# Design review: a minibinder against a Mycolicibacterium DUF4440 protein

Target, the DUF4440 domain-containing protein of Mycolicibacterium sp. P9-64 (possibly one domain of it): MQRHECRRCRHEREAHSMKGDLVEEQANGDQVRAVLDRWLAAFNAKDSKTLFSLYDPETVYANSGSGRMDGVEGLRPWYEAVFKDRSLCVLFKEETLFEVNGLALIAGKFHFRYLQADGSHRPGGCGRVALLFREDEDGAWRLAYDIDNEAPDVLPVDFE

Starting design, a 91-residue minibinder: MSEDVKVEKKDNKLIVTMPDGALAIFTIENVDELYENNGEFYKQLGIALVELFGKPLEEDGEPLSEDEKLVVEVIIDPDGKQKIKVYRKKQ

The site lay mostly on the target's β-strands. The binder's first helix covered a largely nonpolar patch that included the target's Leu103, Ala130, Leu132, Tyr145 and Ile147, with polar contacts to Arg128, Asp153, Arg68 and Glu58 around it. The binder's fifth strand lay against the target's stretch from Glu95 to Val100.

All structures and changes in binding described here were computed, and none was measured at the bench. Each mutant was compared with its parent, the best design up to that point.

## 1. G80N + Q82M

In the binder's fifth strand, Gly80 had no steady target contact, while Gln82 hydrogen-bonded to the backbone of the target's Glu95 and Leu97 and lay against Thr96 and Phe98. The double mutant was predicted to bind better and became the parent.

The binder shifted. Asn80 met the target's Glu95 and made a backbone hydrogen bond to Thr96, while Met82 rested on Thr96 and Leu105. These gains may have outweighed the loss of the glutamine's hydrogen bonds and of some contacts with the target's Val100 and Leu132, but neither mutation was tested alone.

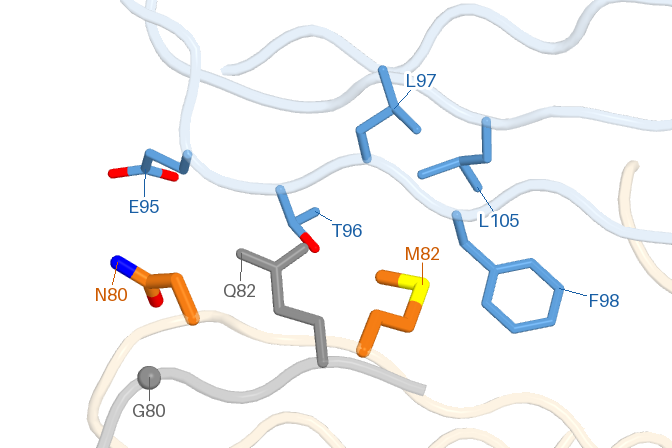
G80N + Q82M near the target's Glu95, Thr96, Phe98 and Leu105, with old side chains in gray, new ones in orange and target residues in blue. Each close-up shows one of several predicted models, with close polar atoms joined by dashes; the text follows the consensus of the predictions, so the two can differ.

## 2. L45F + A48H

The binder's helix residues Leu45 and Ala48 touched the target's Ile147 and Tyr145, respectively. With both replaced, the binder was expected to bind far worse, and the parent was kept.

No reliable placement emerged for the mutant. Both new side chains were bulkier and may have crowded a close-fitting helix face, though either could have been responsible.

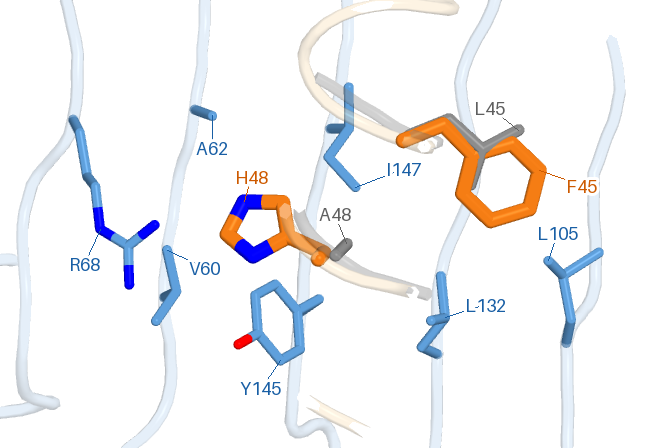
L45F + A48H overlaid on the parent's pose, with the target's Tyr145 and Ile147.

## 3. F41N

Phe41, on the binder's helix, lay across the target's Arg128, Val129, Ala130, Ile147 and Asn149. Predicted affinity declined sharply with asparagine there, and the mutation was dropped.

The complex could not be modelled with confidence. A small polar amide was probably a poor substitute for a broad ring covering nonpolar surface.

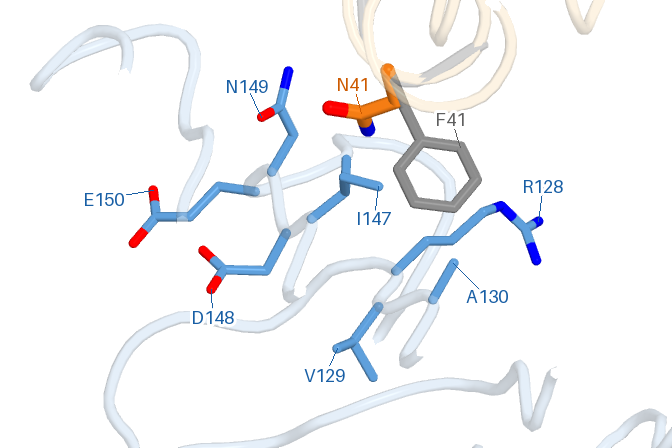
F41N overlaid on the parent's pose, with the target's Arg128, Val129, Ala130 and Ile147.

## 4. N37L

Asn37, early in the binder's helix, touched Pro152 and Asp153 in a target loop. Once it became leucine, the binder was predicted to grip more tightly than the parent, and the mutation was carried forward.

Leu37 kept the same neighbors, and its nonpolar side chain plausibly suited the proline ring better. The binder also moved: its Phe41 reached the target's Asp148, and its Asn80 traded the Thr96 hydrogen bond for one to Glu95, while contacts with the target's Ser64 and Leu105 lapsed. The gain may therefore not have been purely local.

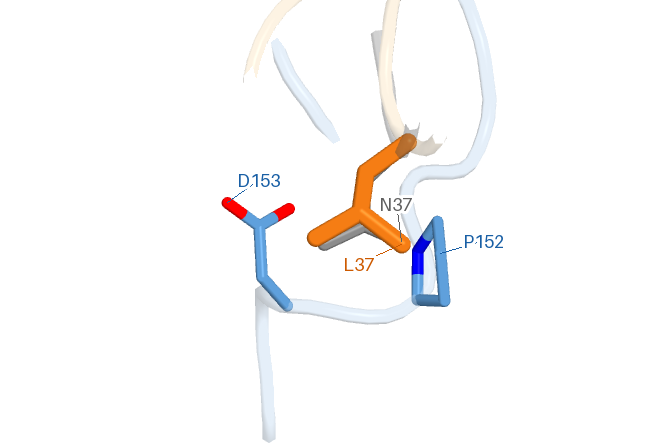
N37L beside the target's Pro152 and Asp153.

## 5. F41L

The binder's Phe41 now covered the target's Arg128, Val129, Ala130, Ile147 and Asp148. The computed effect of leucine there was strongly unfavorable, so phenylalanine stayed.

As with asparagine, the binder found no dependable position. Since leucine is also nonpolar, the site seemed to need the ring's size or flat shape as well as its hydrophobicity.

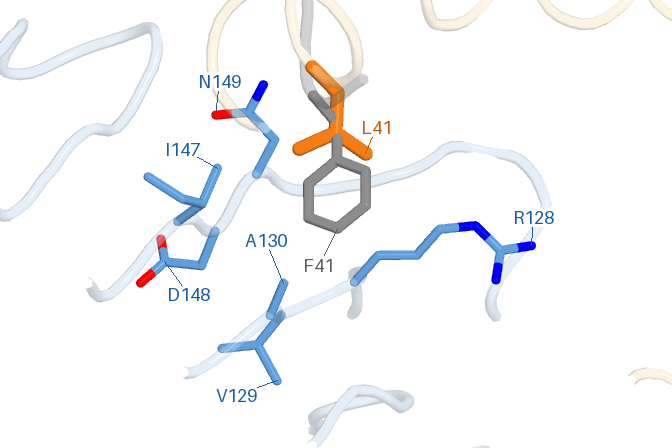
F41L overlaid on the parent's pose, with the target's Arg128, Ala130, Ile147 and Asp148.

## 6. E40R + I84M

Glu40 on the binder's helix grazed the target's Ser64 and Asn149, and Ile84 on its fifth strand rested on Phe98. This mutant was predicted to bind far worse and was set aside.

Arg40 touched Ser64 and Met84 still met Phe98, but the binder shifted, and its helix lost contact with the target's Ala62, Ala130 and Asp148. Poorer seating of the helix may explain the decline, which could not be assigned to either mutation.

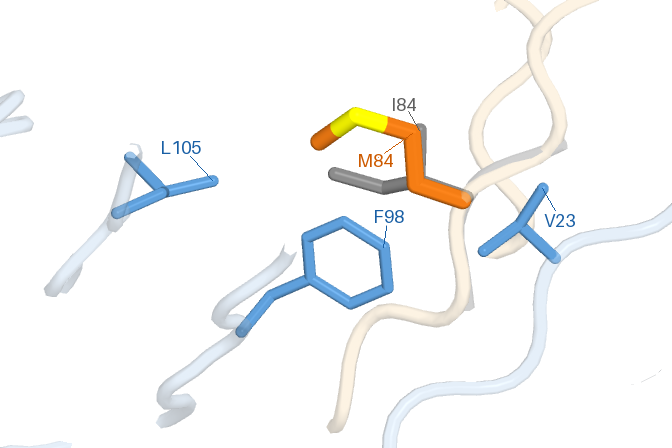
I84M, with the parent overlaid on the mutant's pose, near the target's Val23, Phe98 and Leu105.

## 7. Q44I + I84L

The binder's helix residue Gln44 touched the target's Ala62 and Ile147, while Ile84 lay on Phe98. With both mutations made, the binder was expected to bind much more weakly, and the parent stood.

Ile44 met the target's Asn63, Ser64 and Ile147. Leu84 kept Phe98 and added a backbone hydrogen bond with Glu24, so the contacts did not explain the drop. This mutant and the previous one both removed Ile84, whose β-branched side chain suits a strand, but that was only circumstantial evidence.

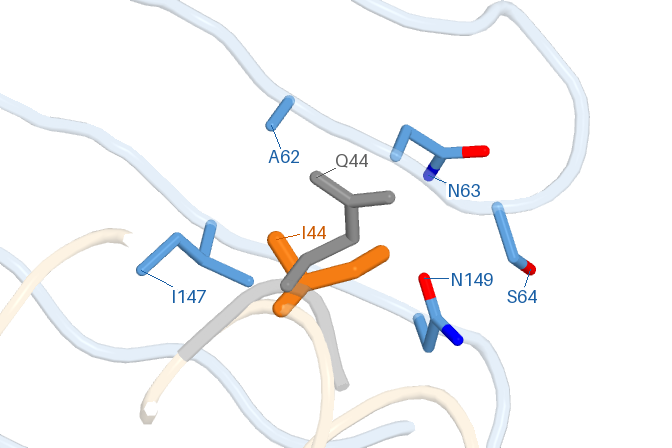
Q44I with the target's Ala62, Asn63, Ser64 and Ile147.

## 8. P56R

Pro56, in the binder's helix, only brushed the target's Leu103. Predicted affinity improved with arginine, and this mutant became the parent.

Arg56 lay against the target's Asn101 and hydrogen-bonded to the backbone of Asn101 and Glu135, while the binder's Glu59 gained a salt bridge to the target's Arg134. These bonds apparently outweighed the new arginine's closeness to the target's positive Arg7 and Arg134, and a few contacts lost elsewhere. Removing a proline from a helix may also have helped.

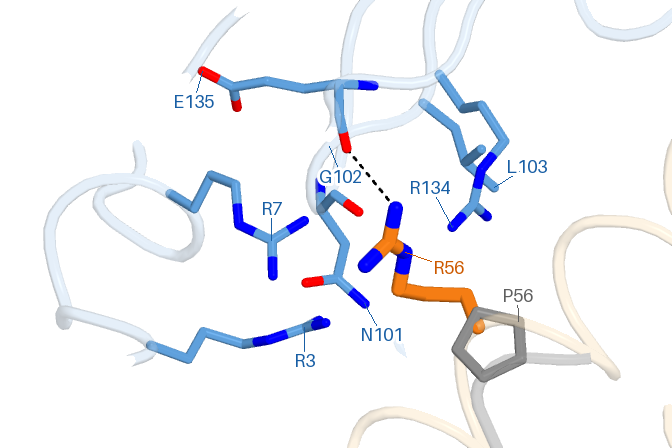
P56R, with the parent overlaid on the mutant's pose, near the target's Arg7, Asn101, Arg134 and Glu135.

## 9. L49E

Leu49 on the binder's helix made only light contact with the target's Phe98 and Leu132. With glutamate in its place, the modelled grip was far looser than the parent's, and leucine was retained.

The prediction gave no trustworthy binding arrangement. Burying a carboxylate among nonpolar side chains is costly, which probably mattered even though the leucine had touched so little.

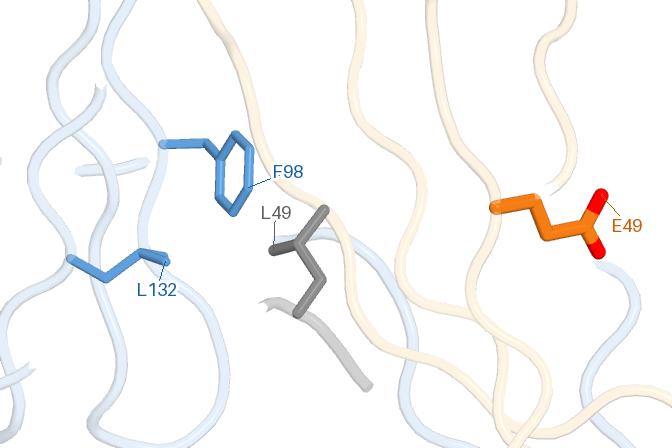
L49E overlaid on the parent's pose, with the target's Phe98 and Leu132.

## 10. K83R

Lys83, in the binder's fifth strand, had no lasting contact with the target. Arginine had essentially no computed effect and was not adopted.

Arg83 just reached the target's Glu24, probably too marginally to matter.

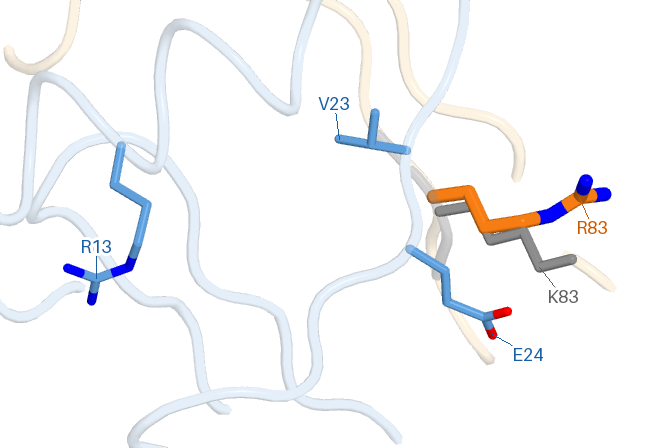
K83R near the target's Arg13, Val23 and Glu24.

## 11. E40D

In this parent, the binder's Glu40 touched the target's Ser64. The E40D mutant was predicted to bind about equally well, so glutamate stayed.

The shorter acid still reached Ser64, suggesting that length mattered little here. The binder's Arg56 lost its hydrogen bond to the target's Asn101 without evident cost.

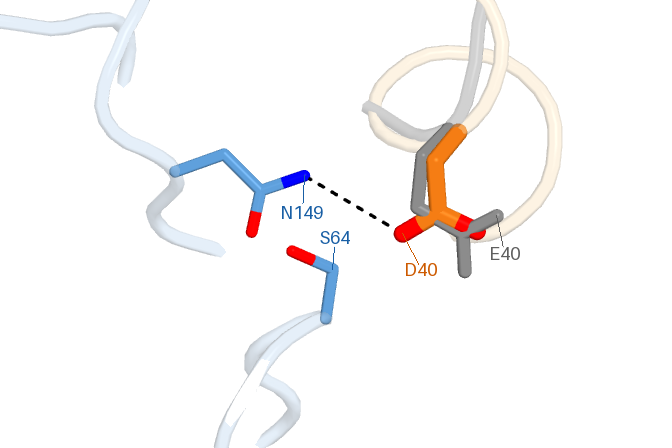
E40D beside the target's Ser64 and Asn149.

## 12. K83E

This mutation reversed the charge of the binder's Lys83, which had no steady partner on the target. The mutant was expected to bind about as well as the parent and was not kept.

Glu83 found no partner either, although some helix contacts rearranged. With lysine, arginine and glutamate all comparable, the position seemed to lie outside the working interface.

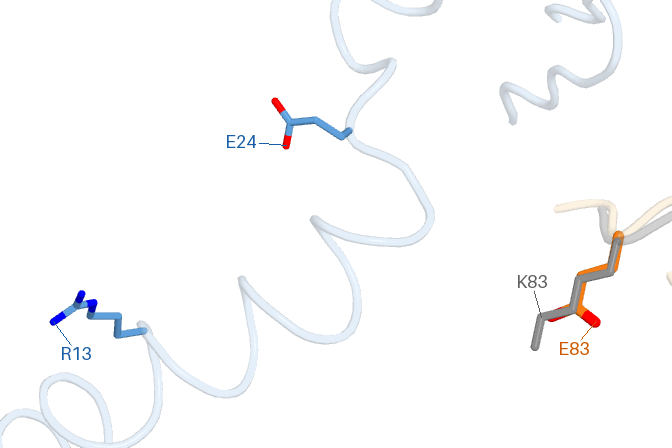
K83E near the target's Arg13 and Glu24.

## 13. L57A

The binder's helix residue Leu57 had touched the target's Met18 in the starting design but had no stable contact in this parent. Predicted affinity held steady with alanine, and the parent was unchanged.

Ala57 also stayed clear of the target, so the larger side chain had probably been adding little.

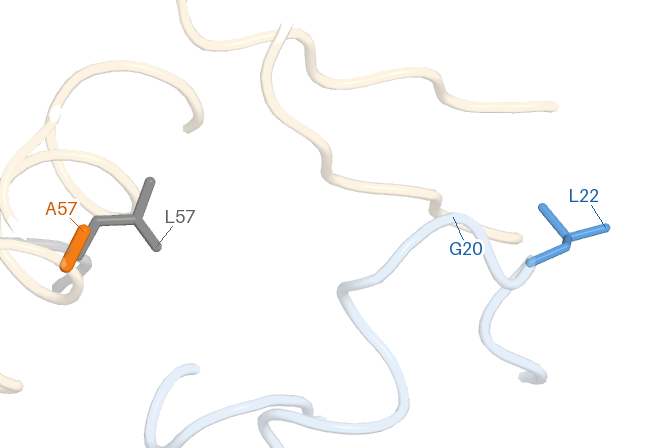
L57A near the target's Gly20 and Leu22.

## 14. P63E

Pro63 sat in a binder loop, away from the target. With glutamate there, the binder was predicted to hold about as tightly as the parent, which was retained.

Glu63 did not engage the target, and small gains and losses of contact elsewhere apparently balanced out.

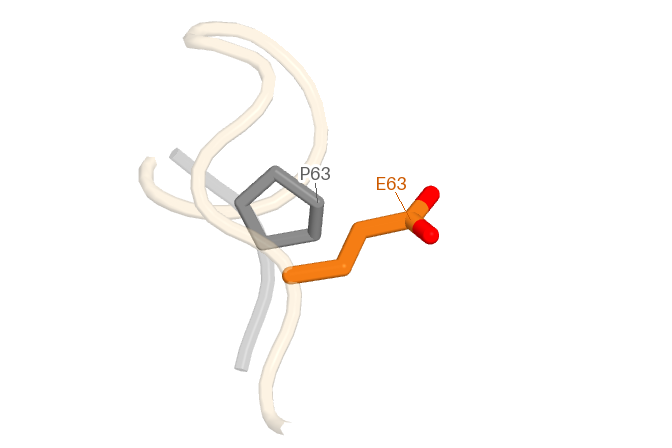
P63E, with no target residue close enough to be drawn.

## 15. Q44M

The binder's Gln44 now touched only the target's Ile147. Methionine made no appreciable difference to computed binding and was not carried forward.

Met44 spread over the target's Ala62, Asn63, Ser64 and Ile147, and the binder's Glu51 regained a hydrogen bond to Tyr145. The wider contact may have been too peripheral to help.

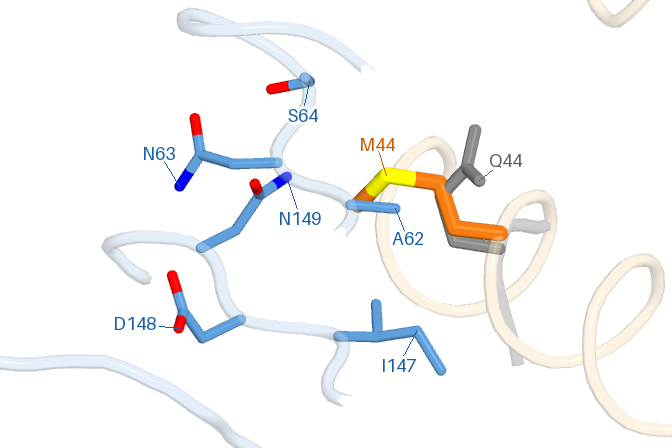
Q44M with the target's Ala62, Asn63, Ser64 and Ile147.

## 16. I47L

Ile47 on the binder's helix skimmed the target's Arg68 and Tyr145. The leucine mutant was predicted to bind about equally well, and isoleucine stayed.

Leu47 made the same faint contacts, so the change in branching probably altered little at the interface.

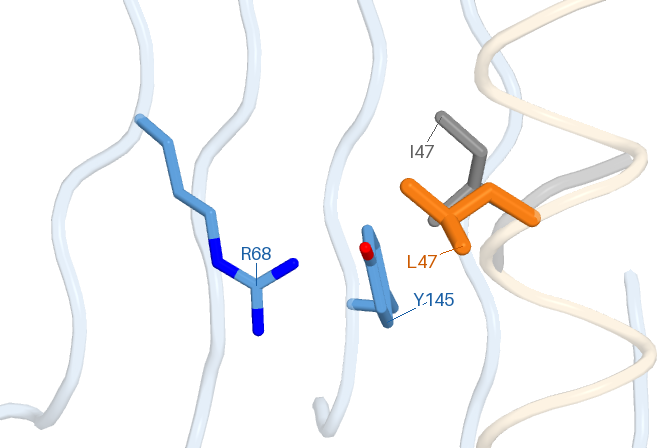
I47L near the target's Arg68 and Tyr145.

## 17. E51L

Glu51 on the binder's helix formed a salt bridge with the target's Arg68. With leucine there, the binder was expected to bind about as well as before, and the parent stood.

Leu51 lost the bridge and had no steady contact in its place. Exposed ion pairs compete with water, which may be why this one seemed dispensable.

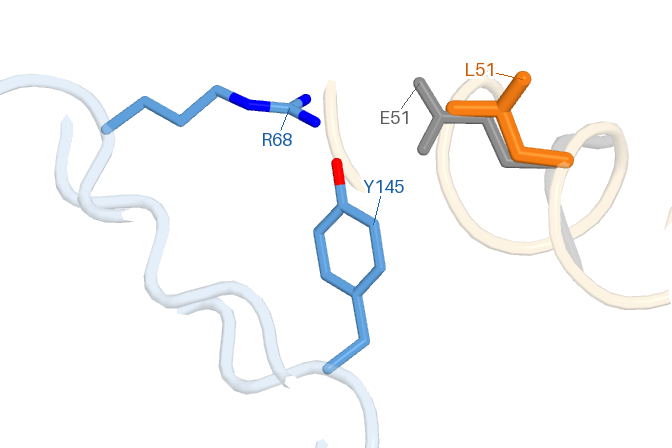
E51L near the target's Arg68 and Tyr145.

## 18. Q44W + F53M

On the binder's helix, Gln44 touched the target's Ile147, and Phe53 lay on Val100 and Leu103. Predicted affinity stayed about level for the double mutant, which was not adopted.

Trp44 reached the target's Ala62, Arg68 and Ile147, Met53 kept the phenylalanine's partners, and the binder's Glu51 picked up Tyr145. Both positions appeared accommodating, although opposing effects could have cancelled.

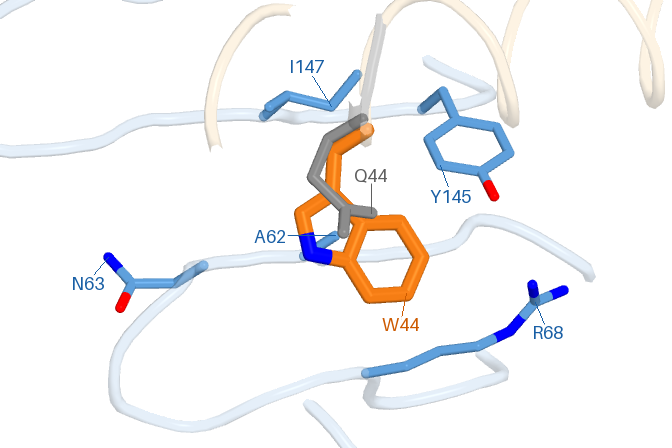
Q44W with the target's Ala62, Arg68, Tyr145 and Ile147.

## The final design

The best design was mutant 8, which carried N37L + P56R + G80N + Q82M. It was predicted to bind far better than the starting design, with a confidently modelled interface.

Final sequence: MSEDVKVEKKDNKLIVTMPDGALAIFTIENVDELYELNGEFYKQLGIALVELFGKRLEEDGEPLSEDEKLVVEVIIDPDNKMKIKVYRKKQ

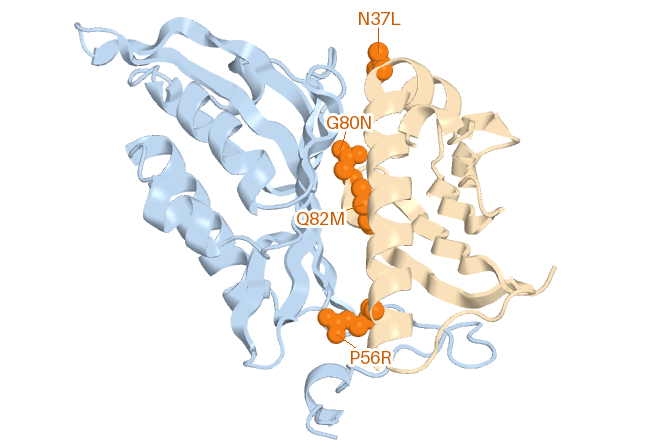
The final complex, with the target in pale blue, the binder in pale orange and the side chains that differ from the start as orange spheres.

## What the target wants from a binder

The predictions favored a close-fitting, nonpolar helix face on the target's strands. The binder needed Phe41 over the target's Arg128, Val129, Ala130 and Ile147, where neither leucine nor asparagine sufficed. They also favored keeping binder residue 49 nonpolar, and preferred Leu45 and Ala48, against the target's Ile147 and Tyr145, to a bulkier pair. The binder's Leu52 and Asn38 made nonpolar contacts and hydrogen bonds, respectively, but were never varied.

The predicted gains came around this core: Leu37 against the target's Pro152, Arg56 bonding to the backbone of the target's Asn101 and Glu135, and the Asn80 and Met82 pair along the target's Glu95 to Phe98. Ile84 remained the prudent choice over the target's Phe98, though it was never tested alone.

The substitutions tried at binder positions 47, 51, 57, 63 and 83 changed predicted binding little, as did E40D, Q44M and Q44W + F53M, so added contacts were not in themselves a sign of improvement. The predictions argued against shrinking Phe41, placing an acid at 49 or enlarging 45 and 48 together, and against the combinations E40R + I84M and Q44I + I84L.